# Stepwise mutation of a minibinder against the toxin RelE

Target, the addiction module toxin RelE from Gammaproteobacteria: MRIITMQEKELIYKGDTEKKLESFPAEQREKFVADLVRLQYGLQPMMKTKSMQGLGKGVIEICKNGKPAYRVVYVIKDEKVYVLEAFVKTSNQTDSKHEKTIKQRYRDI

Starting binder, a helical miniprotein of 85 residues: MKTRRERAEEAVVAEFEFIFKLLEKYGMGSEEVARLAEEVSASREARERVIRKIYERIQELPPPIRSALEASLEILERNLAILDQ

In silico complex, binder last:
Amino acid sequence: MRIITMQEKELIYKGDTEKKLESFPAEQREKFVADLVRLQYGLQPMMKTKSMQGLGKGVIEICKNGKPAYRVVYVIKDEKVYVLEAFVKTSNQTDSKHEKTIKQRYRDI
Amino acid sequence: MKTRRERAEEAVVAEFEFIFKLLEKYGMGSEEVARLAEEVSASREARERVIRKIYERIQELPPPIRSALEASLEILERNLAILDQ
Repeated sequence: MRIITMQEKELIYKGDTEKKLESFPAEQREKFVADLVRLQYGLQPMMKTKSMQGLGKGVIEICKNGKPAYRVVYVIKDEKVYVLEAFVKTSNQTDSKHEKTIKQRYRDI
Repeated sequence: MKTRRERAEEAVVAEFEFIFKLLEKYGMGSEEVARLAEEVSASREARERVIRKIYERIQELPPPIRSALEASLEILERNLAILDQ
């Protein structure tokens, strides 16, 4: 087996994103944390993703669909995984508020 | 352009490295990790023994870490089925 030296990227939760993620039901939380851990080692997440380039270069949303739906938004920069937002998508009325938050946290990196 | 078999080989290497890095981080000693990494290359039978040991070992880990490793093992097994044809 060829040995590739993986290096663990630092995981940085911006603002209240760690608390928001911890508030998810256990099943959803575990899946998002698993994908964040995969990202720390340069692997692709298992769940579906959506590019959010209008919110910042390389900004990606991990999507757990359902009722309710769950979202975690991240960017990888300088060997770090930054979590920019985590939220429950219960209606469409909050999308612009989350997008503003994501843009602000992206700029703060 | 990579073939289906070449992609499977790359996936197997990446997933084993991820698994071993996490097992080491969560308490498996570096010497044991190195031994298991050598064993996965030795034979199909040795690799299968290592995979079973990994399944047993991850049961002790925090749930999100266990879930990440279970997902890796599933990816690994699918790709090994391609390689073992």

The site centred on a RelE helix bearing Glu30, Val33, Ala34, Val37, Arg38 and Tyr41, flanked by the loop residues Met6, Glu8, Leu43 and Met46. On binder helix 1, Phe18 and Leu22 met this largely nonpolar surface, while Glu15 and Lys25 formed salt bridges with target Arg38 and Glu8, respectively. Binder helix 4 lay across target Glu30, Val33, Ala34 and Met46.

All structures and outcomes were computed rather than measured, with changes in binding judged by how a structure prediction model scored each variant's interface. At each step, a script mutated the parent sequence, meaning the best design up to that point.

## Step 1: F18I and K25N

F18I and K25N, both in helix 1, produced a large predicted loss and were discarded. Phe18 had nestled among target Met6, Val37, Arg38, Tyr41 and Leu43, and Lys25 had paired with target Glu8. The variant could not be placed reliably, so its contacts were unknown. Removing a broad aromatic ring and a complementary charge could each have contributed.

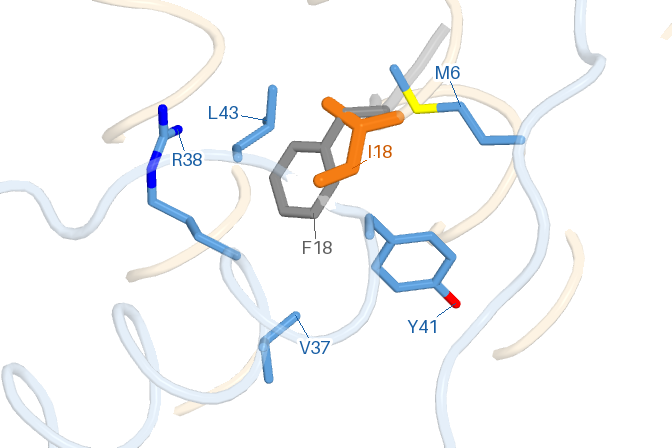
F18I with target Met6, Val37, Arg38, Tyr41 and Leu43, showing the old side chain in gray, the new one in orange and target residues in blue. Throughout, dashed lines are the polar contacts of just the one model drawn; the description keeps to bonds found in a majority of the models.

## Step 2: F18V and L22F

The variant carrying F18V and L22F was far inferior by the score. Val18 still reached target Val37, Arg38 and Tyr41, but not Met6 or Leu43. Phe22 touched target Ala34 and Val37, where leucine had touched Val37 and Tyr41. The binder shifted and lost its Lys25 salt bridge, suggesting that a ring one turn along the helix could not stand in for Phe18.

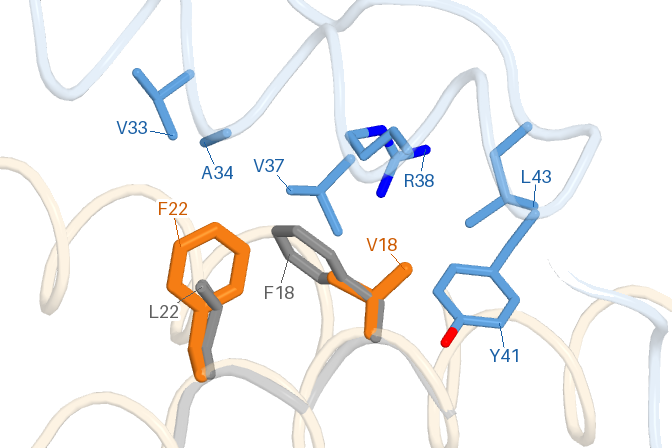
F18V and L22F near target Ala34, Val37, Arg38 and Tyr41, with the old binder superimposed on the new pose.

## Step 3: E15F and F18N

A large predicted loss followed E15F and F18N. The mutations removed the acid paired with target Arg38 and put a small polar amide in place of the ring beside target Val37 and Tyr41. Both plausibly suited the site poorly, although no dependable pose emerged to show how.

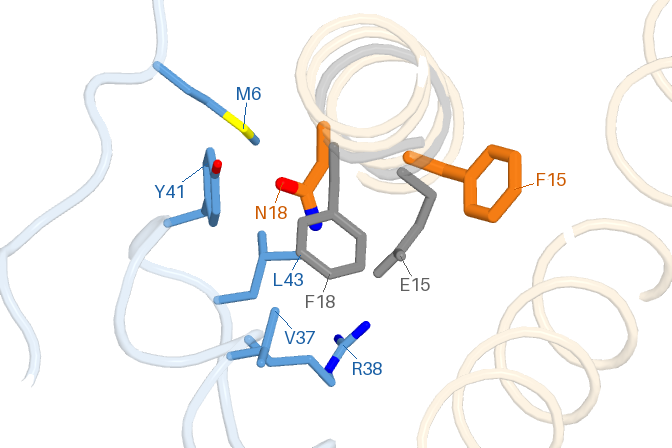
E15F and F18N laid onto the earlier pose, beside target Met6, Val37, Arg38, Tyr41 and Leu43.

## Step 4: V12I and A46S

V12I in helix 1 and A46S in helix 3 left the score essentially unchanged. Neither position held a steady contact with RelE before or after mutation. Binder Lys21 gained a hydrogen bond to the target Met6 backbone without evident benefit, and the starting design remained the parent sequence.

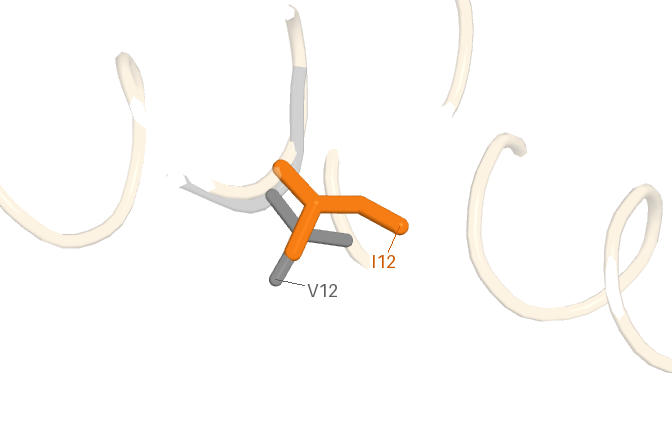
V12I, with no target residue near enough to be drawn.

## Step 5: A14L and A71G

A14L in helix 1 and A71G in helix 4 yielded a predicted gain, and both entered the parent sequence. Ala14 had only grazed target Met6 and Leu43, whereas the longer leucine rested against Met6. Gly71 gave up most of alanine's contact with target Met46, and binder Lys21 gained a hydrogen bond to the Met6 backbone. Added nonpolar packing was a plausible cause, but the two mutations were not tested separately.

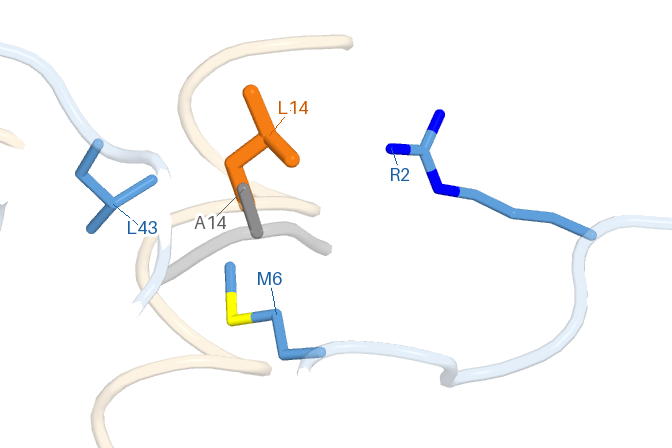
A14L with target Arg2, Met6 and Leu43.

## Step 6: E15L and K21Q

With E15L and K21Q, the design was far inferior to the new parent sequence by the score. Leu15 lost the salt bridge to target Arg38 and found no steady replacement. Gln21 preserved the packing and backbone hydrogen bond at target Met6 but left Tyr41. New contacts from binder Phe16, Val40 and Ser41 to target Met1 apparently did not make up the difference.

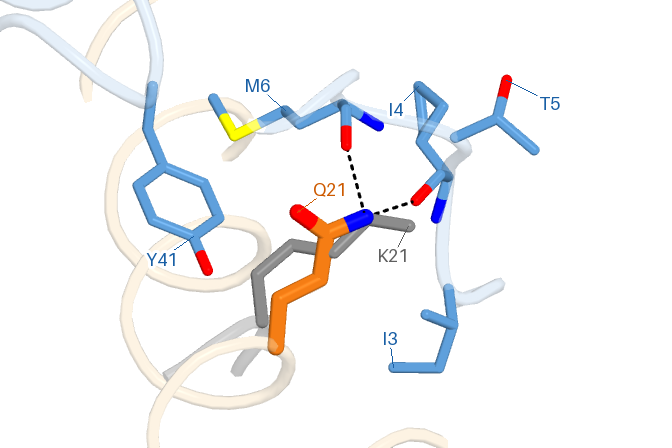
K21Q with target Ile3, Ile4, Thr5, Met6 and Tyr41.

## Step 7: F16W and E17S

The helix 1 mutations F16W and E17S made the design superior by the score and were carried forward. Phe16 had lacked a steady partner, whereas the larger Trp16 lay against target Met1. Ser17 kept glutamate's packing with target Ile4 and Met6, but its hydrogen bond went to the backbone of Ile4 instead of Met6.

Binder Phe20 also gained contact with target Ile3, and binder Ser41 packed against Met1 and bonded to its backbone. Hydrogen bonds from binder Lys21 and Ser72 were lost. Together, the mutations appeared to seat the target's N-terminal segment more fully against helices 1 and 2.

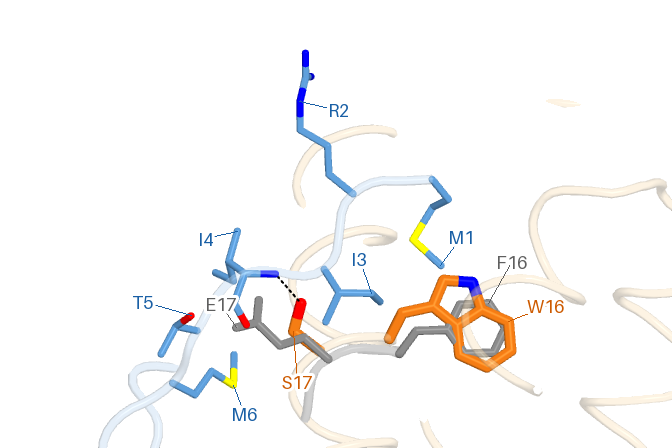
F16W and E17S with target residues Met1 through Met6.

## Step 8: W16F and G71A

Restoring two starting residues through W16F and G71A brought a predicted loss, so Trp16 and Gly71 stayed. Phe16 still touched target Met1, and Ala71 regained packing with target Met46. These contacts did not explain the decline, which could have reflected a preference for the larger ring, for glycine, or for both.

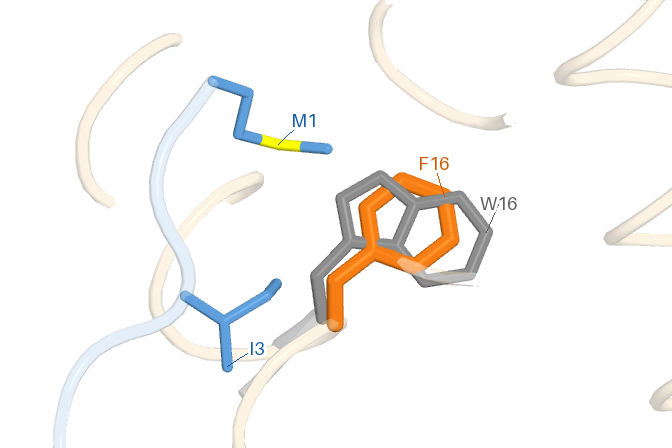
W16F with target Met1 and Ile3.

## Step 9: E15L and P64Y

Combining E15L with P64Y in helix 4 caused a large predicted loss. Leu15 exchanged the salt bridge to target Arg38 for a glancing contact with Leu43. Pro64 had sat against target Glu30 and Val33, whereas the bulkier tyrosine lay against Val33 and Val37. The missing charge pair, the altered packing or both may have outweighed new backbone hydrogen bonds from binder Ser67 and Ala68 to Arg38.

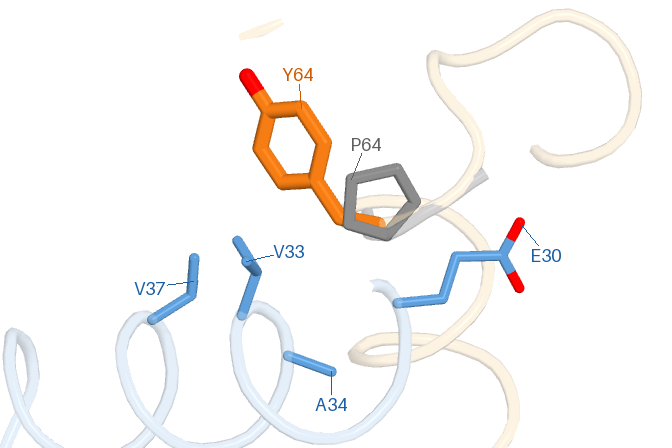
P64Y with target Glu30, Val33, Ala34 and Val37.

## Step 10: E32R and A46E

No appreciable predicted change came from E32R in helix 2 and A46E in helix 3, and neither was kept. Both positions lacked steady target contacts in either form, which probably explained why altering their charges mattered so little.

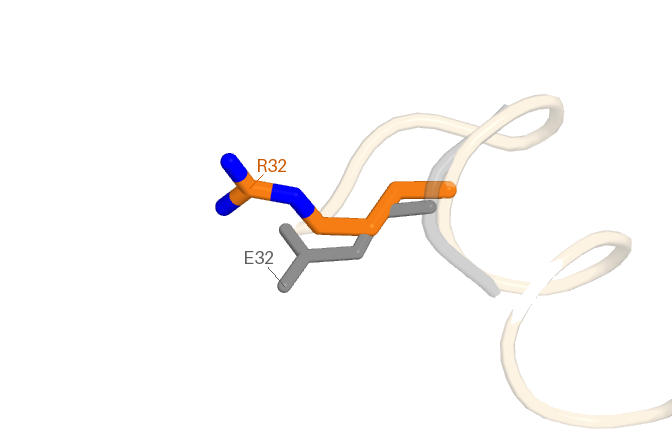
E32R, with no target residue within drawing range.

## Step 11: L22Y and I75L

L22Y with the helix 4 mutation I75L was inferior by the score. Tyr22 retained target Val37 and Tyr41 as partners, and Leu75 retained target Met46. Elsewhere, binder Phe18, Pro63 and Pro64 lost contact with target Arg38, Glu30 and Val33, respectively. The new side-chain shapes may have loosened the surrounding fit while preserving their own contacts.

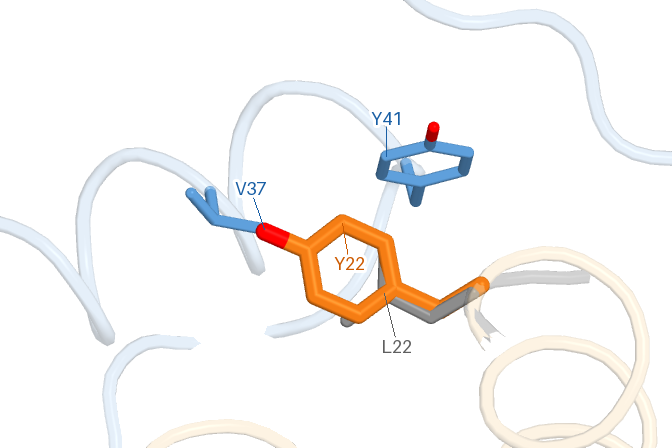
L22Y with target Val37 and Tyr41.

## Step 12: S17D and I75Q

S17D and I75Q led to a large predicted loss. Asp17 still touched target Ile4 but lost the hydrogen bond to its backbone and the packing with Met6. Gln75 no longer held target Met46, and binder Phe18, Phe20 and Ser41 also shed contacts. Aspartate normally cannot donate a side-chain hydrogen bond as serine can, and glutamine is a more polar partner for methionine than isoleucine, so either mutation could have been responsible.

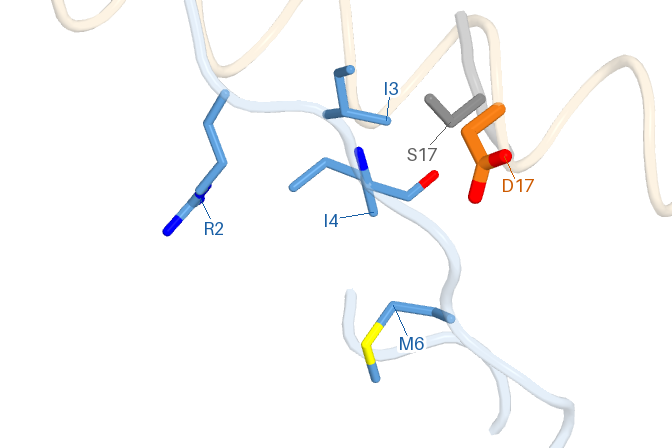
S17D with target Arg2, Ile3, Ile4 and Met6.

## Step 13: V13I and E15R

By the score, the helix 1 pair V13I and E15R was inferior to the parent sequence. Ile13 touched target Arg2 and Ile4, just as valine had. Arg15 placed a positive charge near target Arg38 where a salt bridge had been, making electrostatics the likelier explanation.

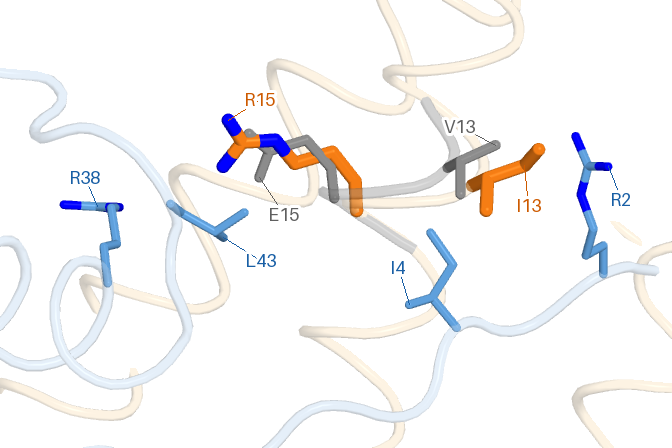
V13I and E15R with target Arg2, Ile4, Arg38 and Leu43.

## Step 14: L14F and E15D

A predicted loss accompanied L14F and E15D. In the parent sequence, Leu14 by now only brushed target Ile4, Met6 and Leu43. Phe14 packed against Ile4, and Asp15 kept the salt bridge to target Arg38. However, binder Leu22 lost target Val37 and binder Pro64 lost target Glu30, suggesting that the larger ring or shorter acid was accommodated at a cost elsewhere.

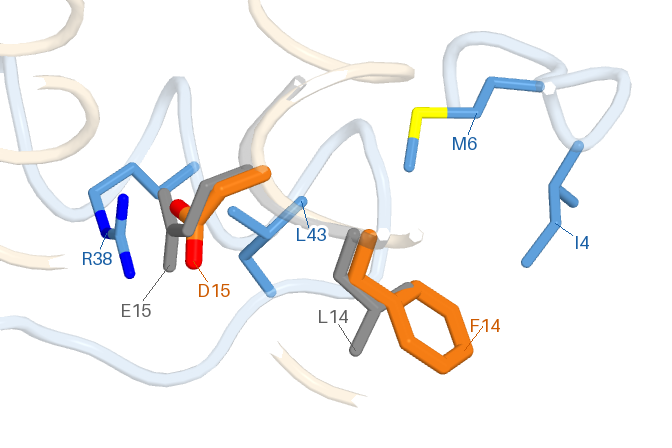
L14F and E15D with target Ile4, Met6, Arg38 and Leu43.

## Step 15: K21Y and P64Y

The K21Y and P64Y variant proved far inferior by the score. Tyr21 kept lysine's contact with target Tyr41 and added Met6, while Tyr64 again traded target Glu30 for Val37. Binder Leu22 lost its own contact with Val37, possibly through crowding. Both variants containing Tyr64 thus suffered large predicted losses, although each carried a second interface mutation.

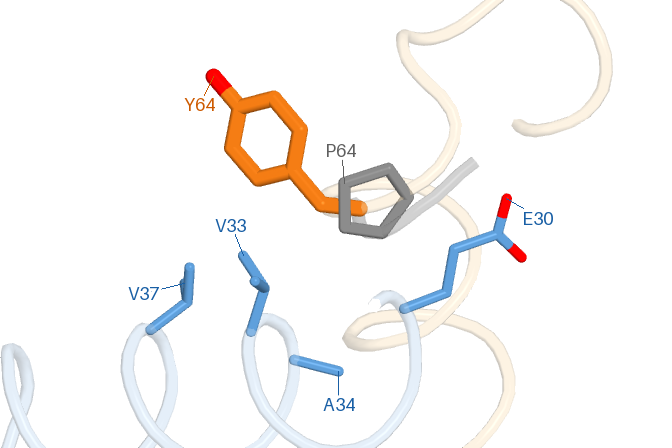
P64Y beside target Glu30, Val33, Ala34 and Val37.

## Step 16: A68S and G71S

A68S and G71S in helix 4 resulted in a predicted loss. Ala68 had rested on target Ala34, whereas Ser68 only skimmed Lys31, Ala34 and Met46. Ser71 made fuller contact with Met46 than glycine had. The binder shifted, its Ser17 lost the bond to target Ile4, and its Phe18 left target Met6 and Tyr41. This face of helix 4 may have had little room for added hydroxyl groups.

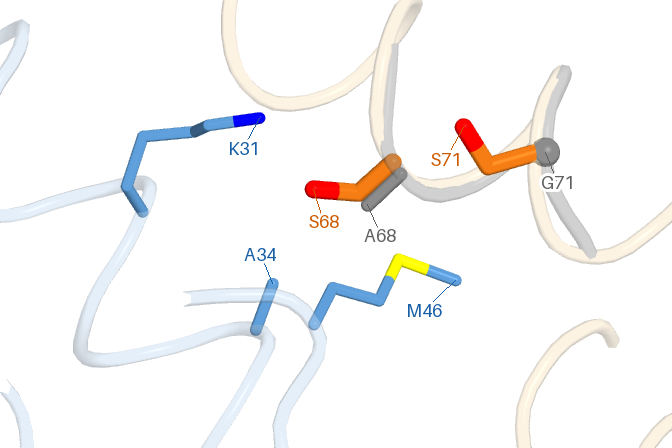
A68S and G71S near target Lys31, Ala34 and Met46, with the old binder superimposed on the new pose.

## Step 17: F18Y and K21I

Introducing F18Y and K21I gave a large predicted loss. Tyr18 kept all of phenylalanine's partners, and Ile21 added target Met6 to the existing Tyr41 contact, so the contacts offered no explanation. A cost of burying the tyrosine hydroxyl was one possibility, but its effect was not separated from that of Ile21.

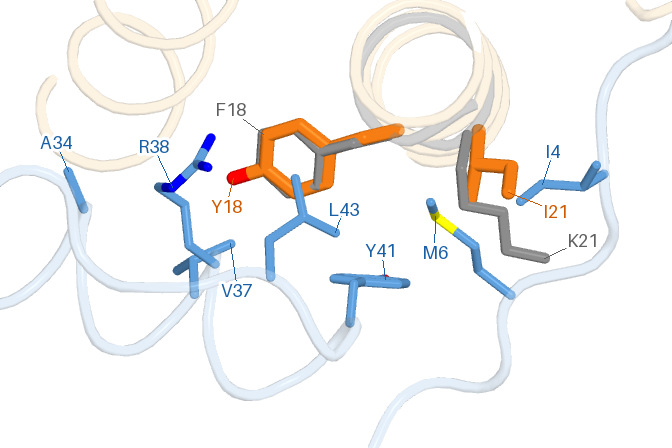
F18Y and K21I with target Met6, Val37, Arg38, Tyr41 and Leu43.

## Step 18: E15D and L22N

E15D paired with L22N was inferior by the score. Asp15 maintained the salt bridge to target Arg38, while Asn22 kept target Tyr41 but lost Val37. A polar amide probably suited this nonpolar patch less well than leucine, though the shorter acid may also have contributed.

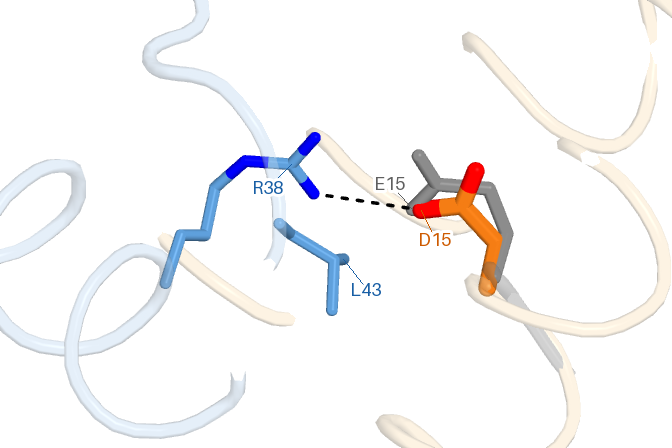
E15D with target Arg38 and Leu43.

## Step 19: K21V and S41T

K21V and the helix 2 mutation S41T scored about level with the parent sequence and were not adopted. Val21 preserved the contact with target Tyr41, and Thr41 stayed against target Met1 without serine's hydrogen bond to its backbone. Neither that bond nor the charge of Lys21 therefore appeared essential.

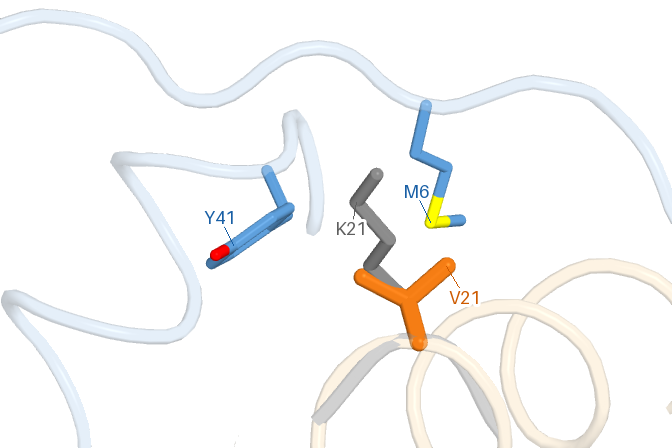
K21V with target Met6 and Tyr41.

## The design carrying A14L, F16W, E17S and A71G

Best sequence overall: MKTRRERAEEAVVLEWSFIFKLLEKYGMGSEEVARLAEEVSASREARERVIRKIYERIQELPPPIRSALEGSLEILERNLAILDQ

This design combined the mutations of steps 5 and 7. It was far superior to the starting design by the score, and its interface was predicted with confidence.

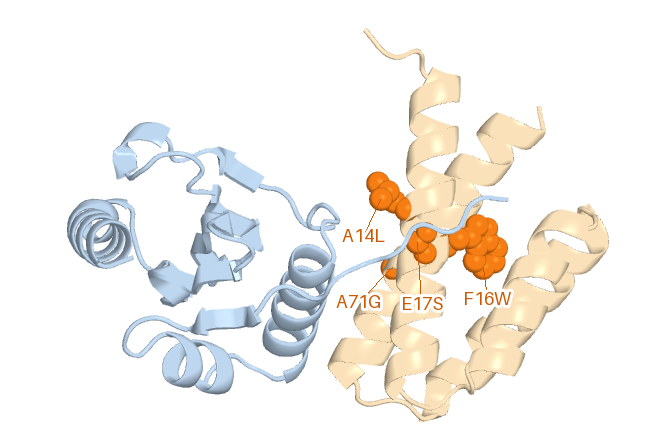
The whole final complex, with the target in pale blue, the binder in pale orange and side chains that differ from the start as orange spheres.

## What the predictions favored against RelE

The favored interface centred on binder Phe18, set among target Met6, Val37, Arg38, Tyr41 and Leu43, with binder Leu22 alongside. Glutamate was preferred at binder position 15, opposite target Arg38, and binder Lys25 supplied a positive partner for target Glu8. At the target's N-terminus, the predictions favored a large aromatic residue, Trp16, together with a small hydrogen-bonding one, Ser17, supported by binder Val13, Leu14, Phe20, Val40 and Ser41. Helix 4 fared best with compact residues at Pro63, Pro64, Ala68 and Gly71, and with nonpolar Ile75 against target Met46.

The predictions disfavored every variant that replaced binder Phe18 or Glu15, even with tyrosine or aspartate, respectively. Also disfavored were variants with aromatic or polar residues at position 22, aspartate at 17, tyrosine at 64, serines at 68 and 71, or glutamine at 75. Mutations away from the interface made little difference. Because all mutations came in pairs, these preferences for individual residues remained inferences.